User: A tyrosine on one helix marks the site on this target, an HPt domain-containing protein from Clostridium. How are changes to a minibinder against it judged?

Target: MNITEKDLVVEVKEKYRDLVPIFLNARLSDVEKLEVAVEFSDFETVGLIGHSIHGAGGSYGFQFASKLGEELEAAAARENSTEIIAIINSLREYLASVKVTYID

Starting binder: SSLTEEEKEKLKSLLRKALAAHKAGNPAEAKSLLNQARAIVEKKEEGEPEDDDLEVILFTIAMLLFLGDGFEPAVDHAIKVIDQ

Folding the sequences together gives this model.
Amino acid sequence: MNITEKDLVVEVKEKYRDLVPIFLNARLSDVEKLEVAVEFSDFETVGLIGHSIHGAGGSYGFQFASKLGEELEAAAARENSTEIIAIINSLREYLASVKVTYID
Amino acid sequence: SSLTEEEKEKLKSLLRKALAAHKAGNPAEAKSLLNQARAIVEKKEEGEPEDDDLEVILFTIAMLLFLGDGFEPAVDHAIKVIDQ
């Protein structure tokens, strides 16, 4: 999945500023867990992590991360390791590039 | 915040128990305790809709319902906001 420039900018209310590093660090940990899970063909774990990313991403306005979580769930249900690996790589690239702008 | 001392202690107790349940590998218990905490905050927010601390606490509880990793620092953050 290709990341567009508009996908990389996330607006977050100032009052939630302290939660952003907690959310982002959790997603980086998810990437590490996903890499292990797909290596061992643990599609149940991939699906669970995908579901978590989907819900958390949507709640925090990280819509591209939420979309990747949804795709992880679907790829896990298909047991498609090639798709899962591609999605993990997209998630890692997104997390490395995303920029948070704080608004009132 | 507009939380009373009794409400603060109840919320912190629920959050600490949810963290303990999470660490013990009991996500169903953690979710039940978080929903109890959410109900308290939602009821209080209805009476004080402009209280930003309540809004942050509520949002943090919602995040906890989806977290695997980062659960403990999110609980710590919620407790910090409750006490301010």
């Amino acid at each position: 999945m290709n990341i567009t420039e508009k996908d990389l900018v996330v607006e977050v209310k100032e009052k939630y500023r302290d939660l952003v590093p907690i959310f982002l660090n959790a997603r980086l940990s998810d990437v590490e867990k996903l890499e292990v899970a797909v290596e061992f063909s643990d599609f149940e774990t991939v699906g669970l992590i995908g579901h978590s990313i989907h819900g958390a991403g949507g709640s925090y306005g990280f819509q591209f991360a939420s979309k990747l979580g949804e795709e992880l769930e679907a790829a896990a249900a298909r047991e498609n390791s090639t798709e899962i690996i591609a999605i993990i790589n997209s998630l890692r690239e997104y997390l490395a590039s995303v920029k948070v702008t704080y608004i009132d | 915040s507009s939380l009373t001392e009794e409400e603060k202690e109840k919320l912190k107790s629920l959050l600490r128990k949810a963290l303990a349940a999470h660490k013990a590998g009991n996500p169903a218990e953690a979710k039940s305790l978080l929903n109890q905490a959410r109900a308290i905050v939602e009821k209080k927010e209805e009476g004080e809709p402009e209280d930003d601390d309540l809004e942050v606490i509520l949002f943090t509880i919602a995040m906890l319902l989806f977290l695997g990793d980062g659960f403990e620092p999110a609980v710590d953050h919620a407790i910090k906001v409750i006490d301010q």

Reply: Every structure and verdict here is computed, with designs ranked by predicted interface scores and no measured affinities. Each round makes replacements in the incumbent, the best binder so far.

User: What happens with Phe59Gln and Gly70Val?

Reply: Phe59, on binder helix 3, rests against target Tyr16, Leu19 and Tyr60, while the binder's loop residue Gly70 grazes target Ile22. The pair is inferior by the score and cannot be placed reliably. Lost nonpolar contact or a strained loop could be responsible.

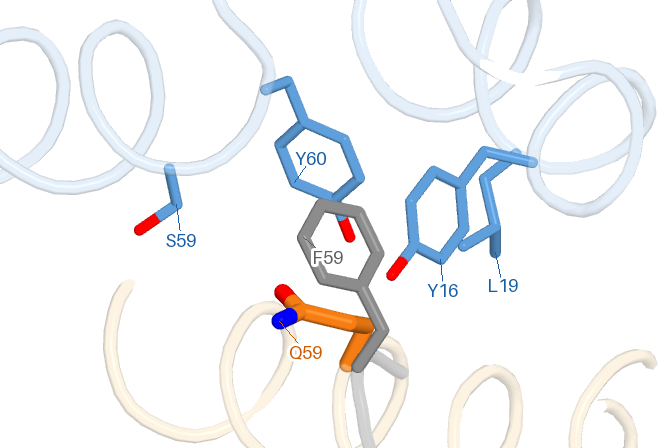
Phe59Gln, with the old side chain gray, the new one orange, and target Tyr16, Leu19, Ser59 and Tyr60 blue. Each close-up shows one of several predicted models, with close polar atoms joined by dashes; the description keeps to bonds found in a majority of the models.

User: And Glu55Asn?

Reply: Glu55, on helix 3, forms a salt bridge with target Lys15 and a hydrogen bond with target Tyr16. The score is essentially unchanged, so the incumbent stays. Asn55 hydrogen-bonds to that lysine, which may offset the loss.

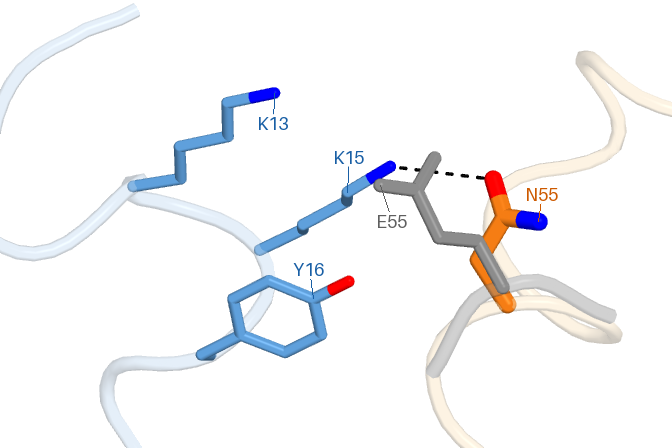
Glu55Asn beside target Lys13, Lys15 and Tyr16.

User: What about Gly68Glu?

Reply: This loop glycine has no consistent target contact. The replacement is superior by the score and is carried forward. Glu68 forms a salt bridge with target Lys33, probably anchoring the loop, and binder Ala74 gains contact with target Ile22.

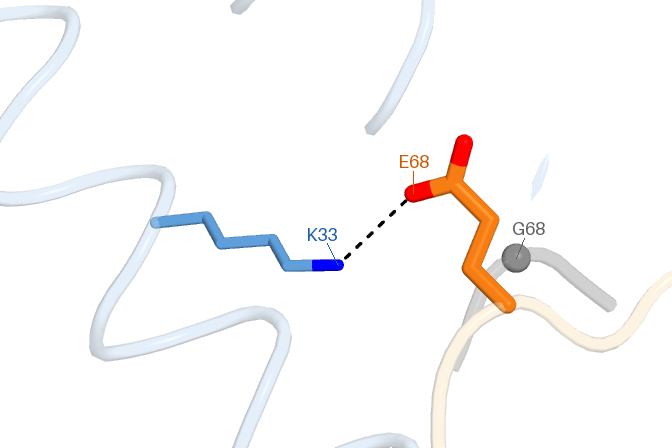
Gly68Glu with target Lys33.

User: Asp52Lys together with Val56Ala?

Reply: On helix 3, Asp52 pairs with the charge of target Lys15, and Val56 lies against target Lys15 and Tyr16. The combination is expected to hurt greatly, and no dependable pose emerges. Repulsion between lysines and reduced packing are both plausible causes.

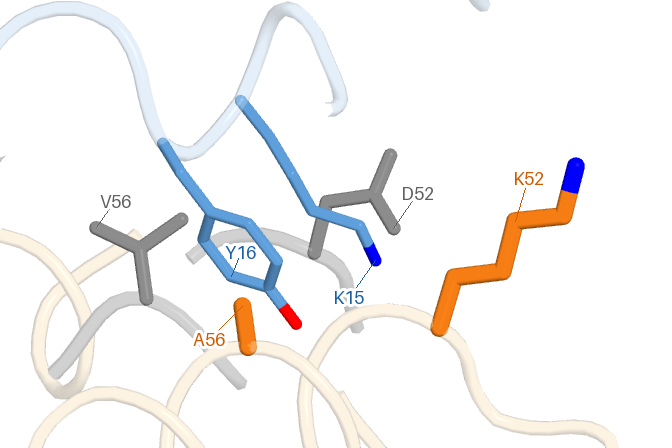
Asp52Lys and Val56Ala near target Lys15 and Tyr16.

User: How does Gly70Met fare?

Reply: Gly70 only brushes target Ile22. Methionine is far inferior by the score. The binder sits differently, and Met70 finds no lasting partner. The loop may need glycine's small size or backbone freedom.

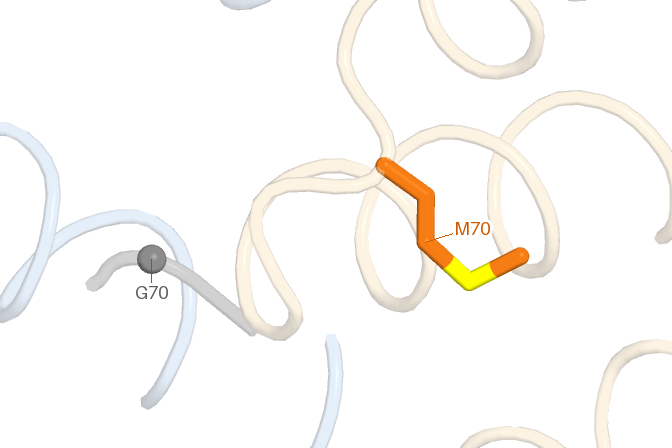
Gly70Met, with the old binder laid onto the new pose.

User: Glu55Arg with Asp69Met?

Reply: Glu55 pairs with target Lys15, while loop residue Asp69 hydrogen-bonds to target Ser29 and pairs with target Lys33. These replacements are expected to hurt badly, and the binder's placement becomes uncertain. Removing two acids and adding a positive charge probably suits these lysines poorly, though neither edit is isolated.

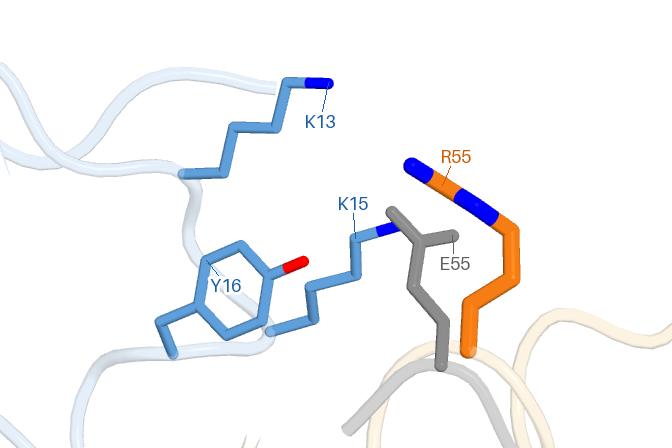
Glu55Arg, laid onto the earlier pose, near target Lys13, Lys15 and Tyr16.

User: What does Phe59Trp do?

Reply: Phe59 contacts target Tyr16, Leu19 and Tyr60. Tryptophan is inferior by the score. It keeps those partners and adds a backbone hydrogen bond to Tyr60, but binder Pro73 loses target Ile22. The larger ring may disturb the fit elsewhere.

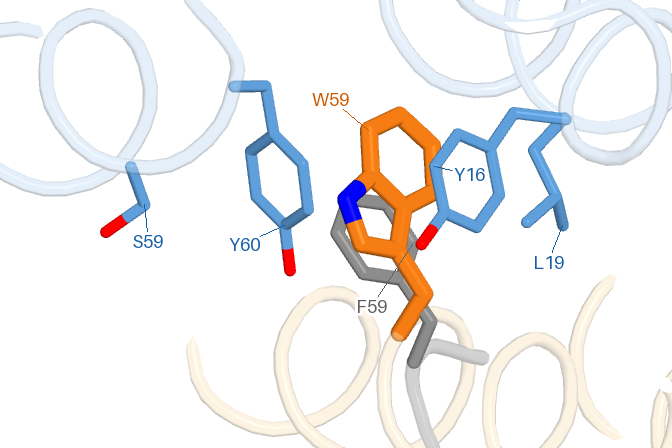
Phe59Trp among target Tyr16, Leu19, Ser59 and Tyr60.

User: And Phe59Leu?

Reply: This removes the same ring from the target's tyrosines and Leu19. It is far inferior by the score, with no trustworthy pose. In this arrangement, shape seems to matter beyond being nonpolar.

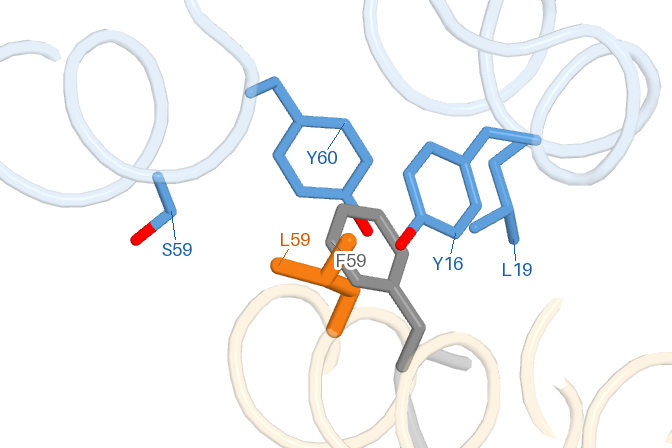
Phe59Leu among target Tyr16, Leu19, Ser59 and Tyr60.

User: Phe59Asn plus Pro73Asp?

Reply: Phe59 occupies that same patch, and Pro73, on helix 4, leans on target Ile22. The pair is expected to hurt. Asn59 hydrogen-bonds with target Tyr16 and, through backbone, Tyr60, but loses Leu19, while Asp73 hardly reaches the isoleucine. The polar contacts apparently fail to repay the lost packing.

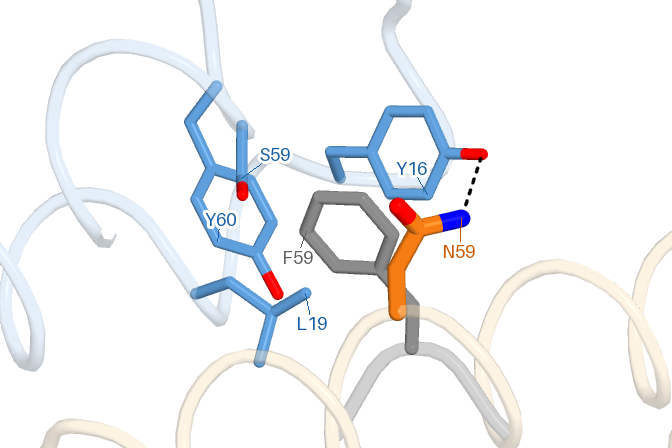
Phe59Asn with target Tyr16, Leu19, Ser59 and Tyr60.

User: What comes of Val56His?

Reply: Val56 sits against target Lys15 and Tyr16. Histidine is inferior by the score. It keeps the tyrosine contact and hydrogen-bonds to the lysine's backbone. Binder Phe66 gains target Gly55, but binder Thr60 loses target Leu19, suggesting that the extra bulk nudges helix 3.

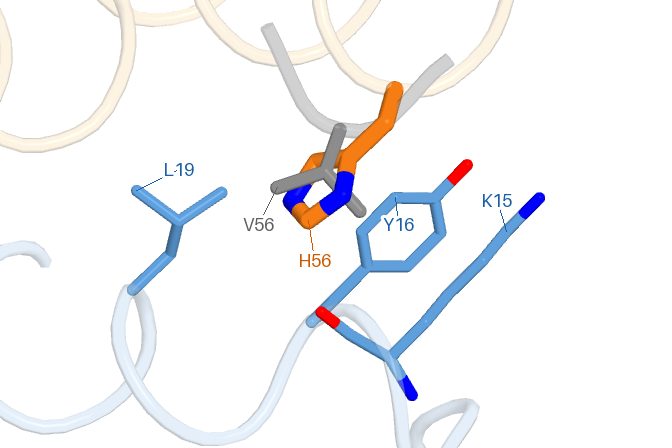
Val56His beside target Lys15, Tyr16 and Leu19.

User: Ala62Glu?

Reply: Ala62, on helix 3, just skims target Tyr60. The score stays about level, and the replacement is not kept. Glu62 makes no stable target contact, so it probably faces solvent.

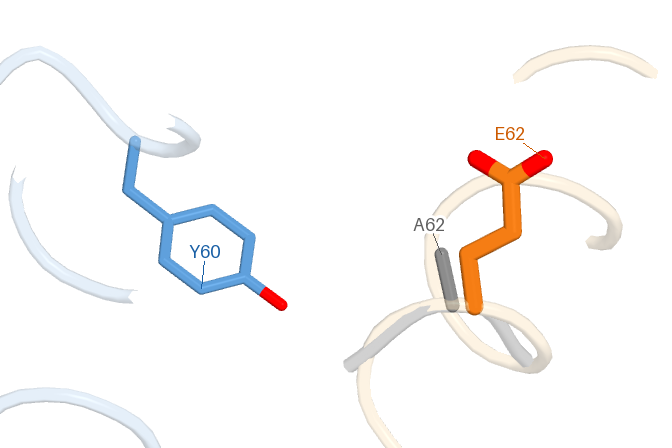
Ala62Glu near target Tyr60.

User: How about Met63Leu?

Reply: Met63, on helix 3, touches target Leu19, Ile22 and Tyr60, with a backbone hydrogen bond to the tyrosine. Leucine is expected to hurt. Only packing against Tyr60 survives, likely because the shorter, branched side chain cannot span the patch.

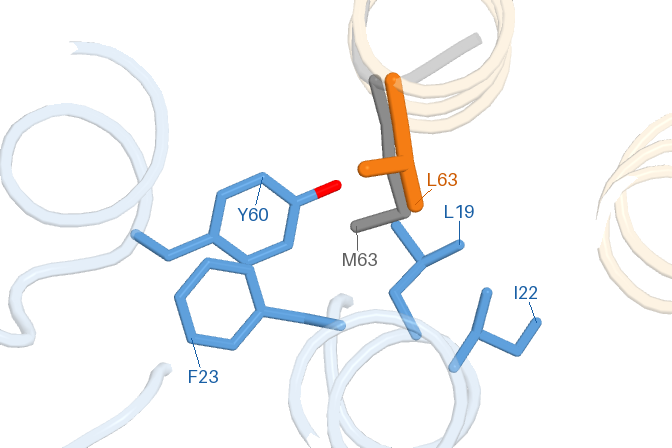
Met63Leu with target Leu19, Ile22, Phe23 and Tyr60.

User: And Lys80Glu?

Reply: Lys80, on helix 4, makes glancing contact with target Asp18. The reversal is inferior by the score. Glu80 has no regular partner, and the aspartate may repel it.

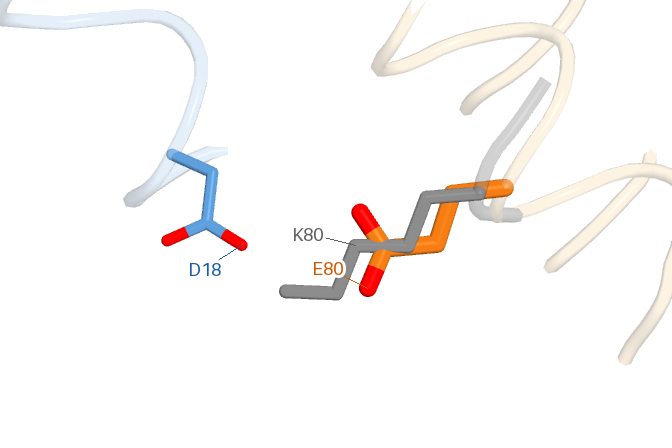
Lys80Glu near target Asp18.

User: What follows from Pro73Tyr?

Reply: Pro73 rests on target Ile22. Tyrosine is expected to hurt severely, and the prediction settles on no reliable pose. A large ring may not fit, or proline may help shape this part of helix 4.

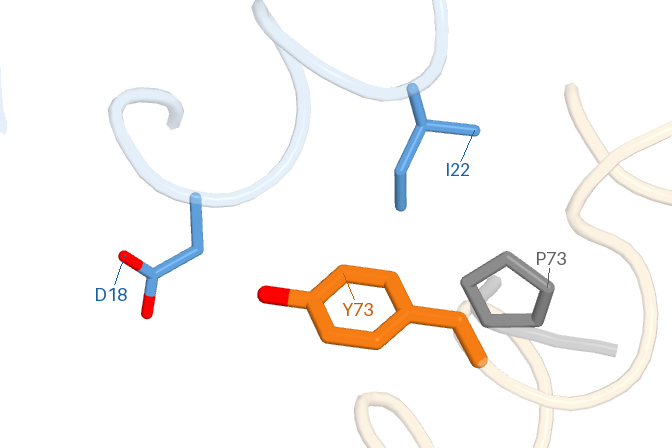
Pro73Tyr beside target Asp18 and Ile22.

User: Glu68Ala?

Reply: Glu68 holds the salt bridge to target Lys33. Alanine is inferior by the score and scarcely reaches the lysine. This supports the inference that the charge pair is useful, and Glu68 stays.

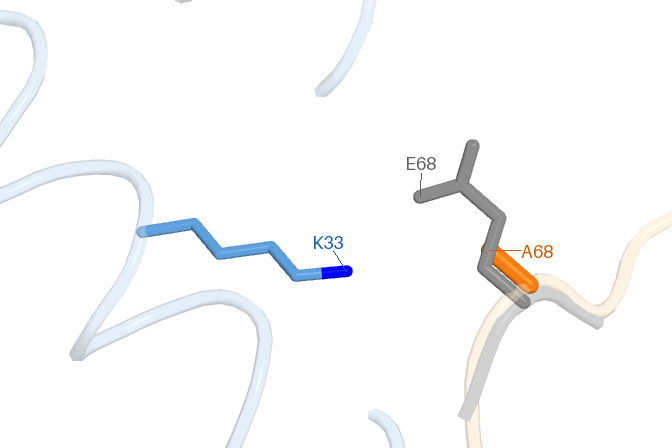
Glu68Ala with target Lys33.

User: What about Phe59Ala with Phe66Gly?

Reply: Phe59 lies against target Tyr16, Leu19 and Tyr60, and Phe66, further along helix 3, grazes target Ser52. The pair is superior by the score, and both enter the incumbent. The pose shifts, leaving Ala59 against target Tyr60 and Gly66 faintly touching target Lys33. Binder Asp53 gains salt bridges to target Lys13 and Lys15 and a hydrogen bond to target Tyr16. Meanwhile, Lys15 loses its bridges to binder Asp52 and Glu55 and its packing with binder Val56. Removing bulk may permit the new seating, but neither replacement can be credited alone.

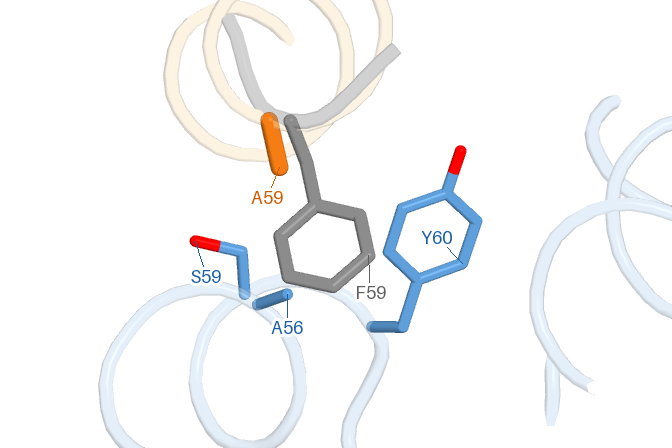
Phe59Ala, with the old binder laid onto the new pose, near target Ala56, Ser59 and Tyr60.

User: And His77Val?

Reply: His77, on helix 4, contacts target Asp18 and Leu19. Valine is expected to help and is kept. It retains both partners and adds target Ile22, so a compact nonpolar side chain seems to suit this surface. Binder Thr60 also gains a backbone hydrogen bond with target Tyr60, and binder Gln84 bonds to the backbone of target Lys15.

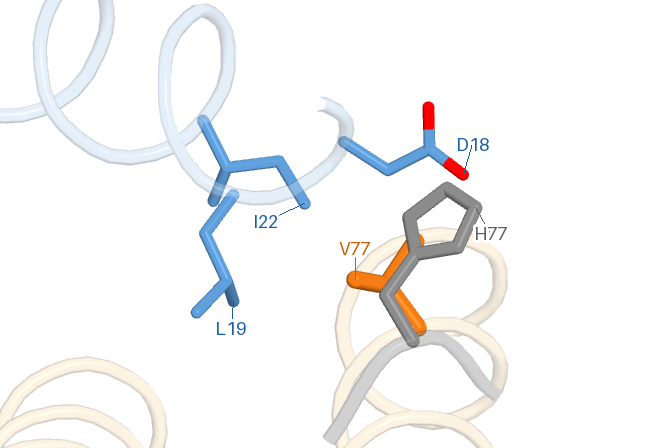
His77Val beside target Asp18, Leu19 and Ile22.

User: Which design is best overall?

Reply: The one carrying Phe59Ala, Phe66Gly, Gly68Glu and His77Val. It is far superior to the start by the score, and its interface is confidently predicted.

Final binder: SSLTEEEKEKLKSLLRKALAAHKAGNPAEAKSLLNQARAIVEKKEEGEPEDDDLEVILATIAMLLGLEDGFEPAVDVAIKVIDQ

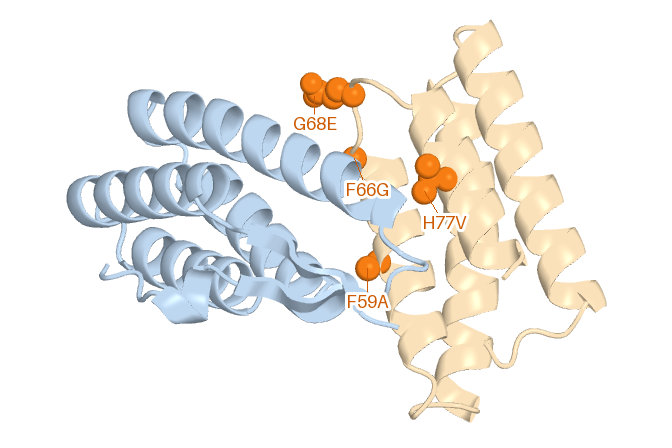
The final complex, with the target pale blue, the binder pale orange and side chains that differ from the start as orange spheres.

User: What does this target want from a binder?

Reply: The predictions favor a nonpolar center built mostly from compact side chains. Binder Val56, Ala59 and Thr60 cover target Tyr16, Leu19 and Tyr60, with the threonine also supplying hydrogen bonds. The longer binder Met63 reaches target Ile22 and Phe23. From helix 4, binder Ala74, Val77 and Val81 add packing across target Ile22, Leu19 and Tyr16.

Around that center, they favor complementary charges: binder Asp53 facing target Lys13 and Lys15, binder Glu68 facing target Lys33, and binder Lys80 facing target Asp18. Binder Glu55 and Gln84 add hydrogen bonds to target Ser59 and Lys15, respectively.

They disfavor like charges at these edges, histidine at binder position 56, leucine at 63, methionine at 70 and tyrosine at 73, although those rounds all precede the shift in pose. Binder position 59 appears to depend on context: phenylalanine outranks leucine and tryptophan in the earlier arrangement, while the support for alanine comes only alongside Gly66 and the shifted pose.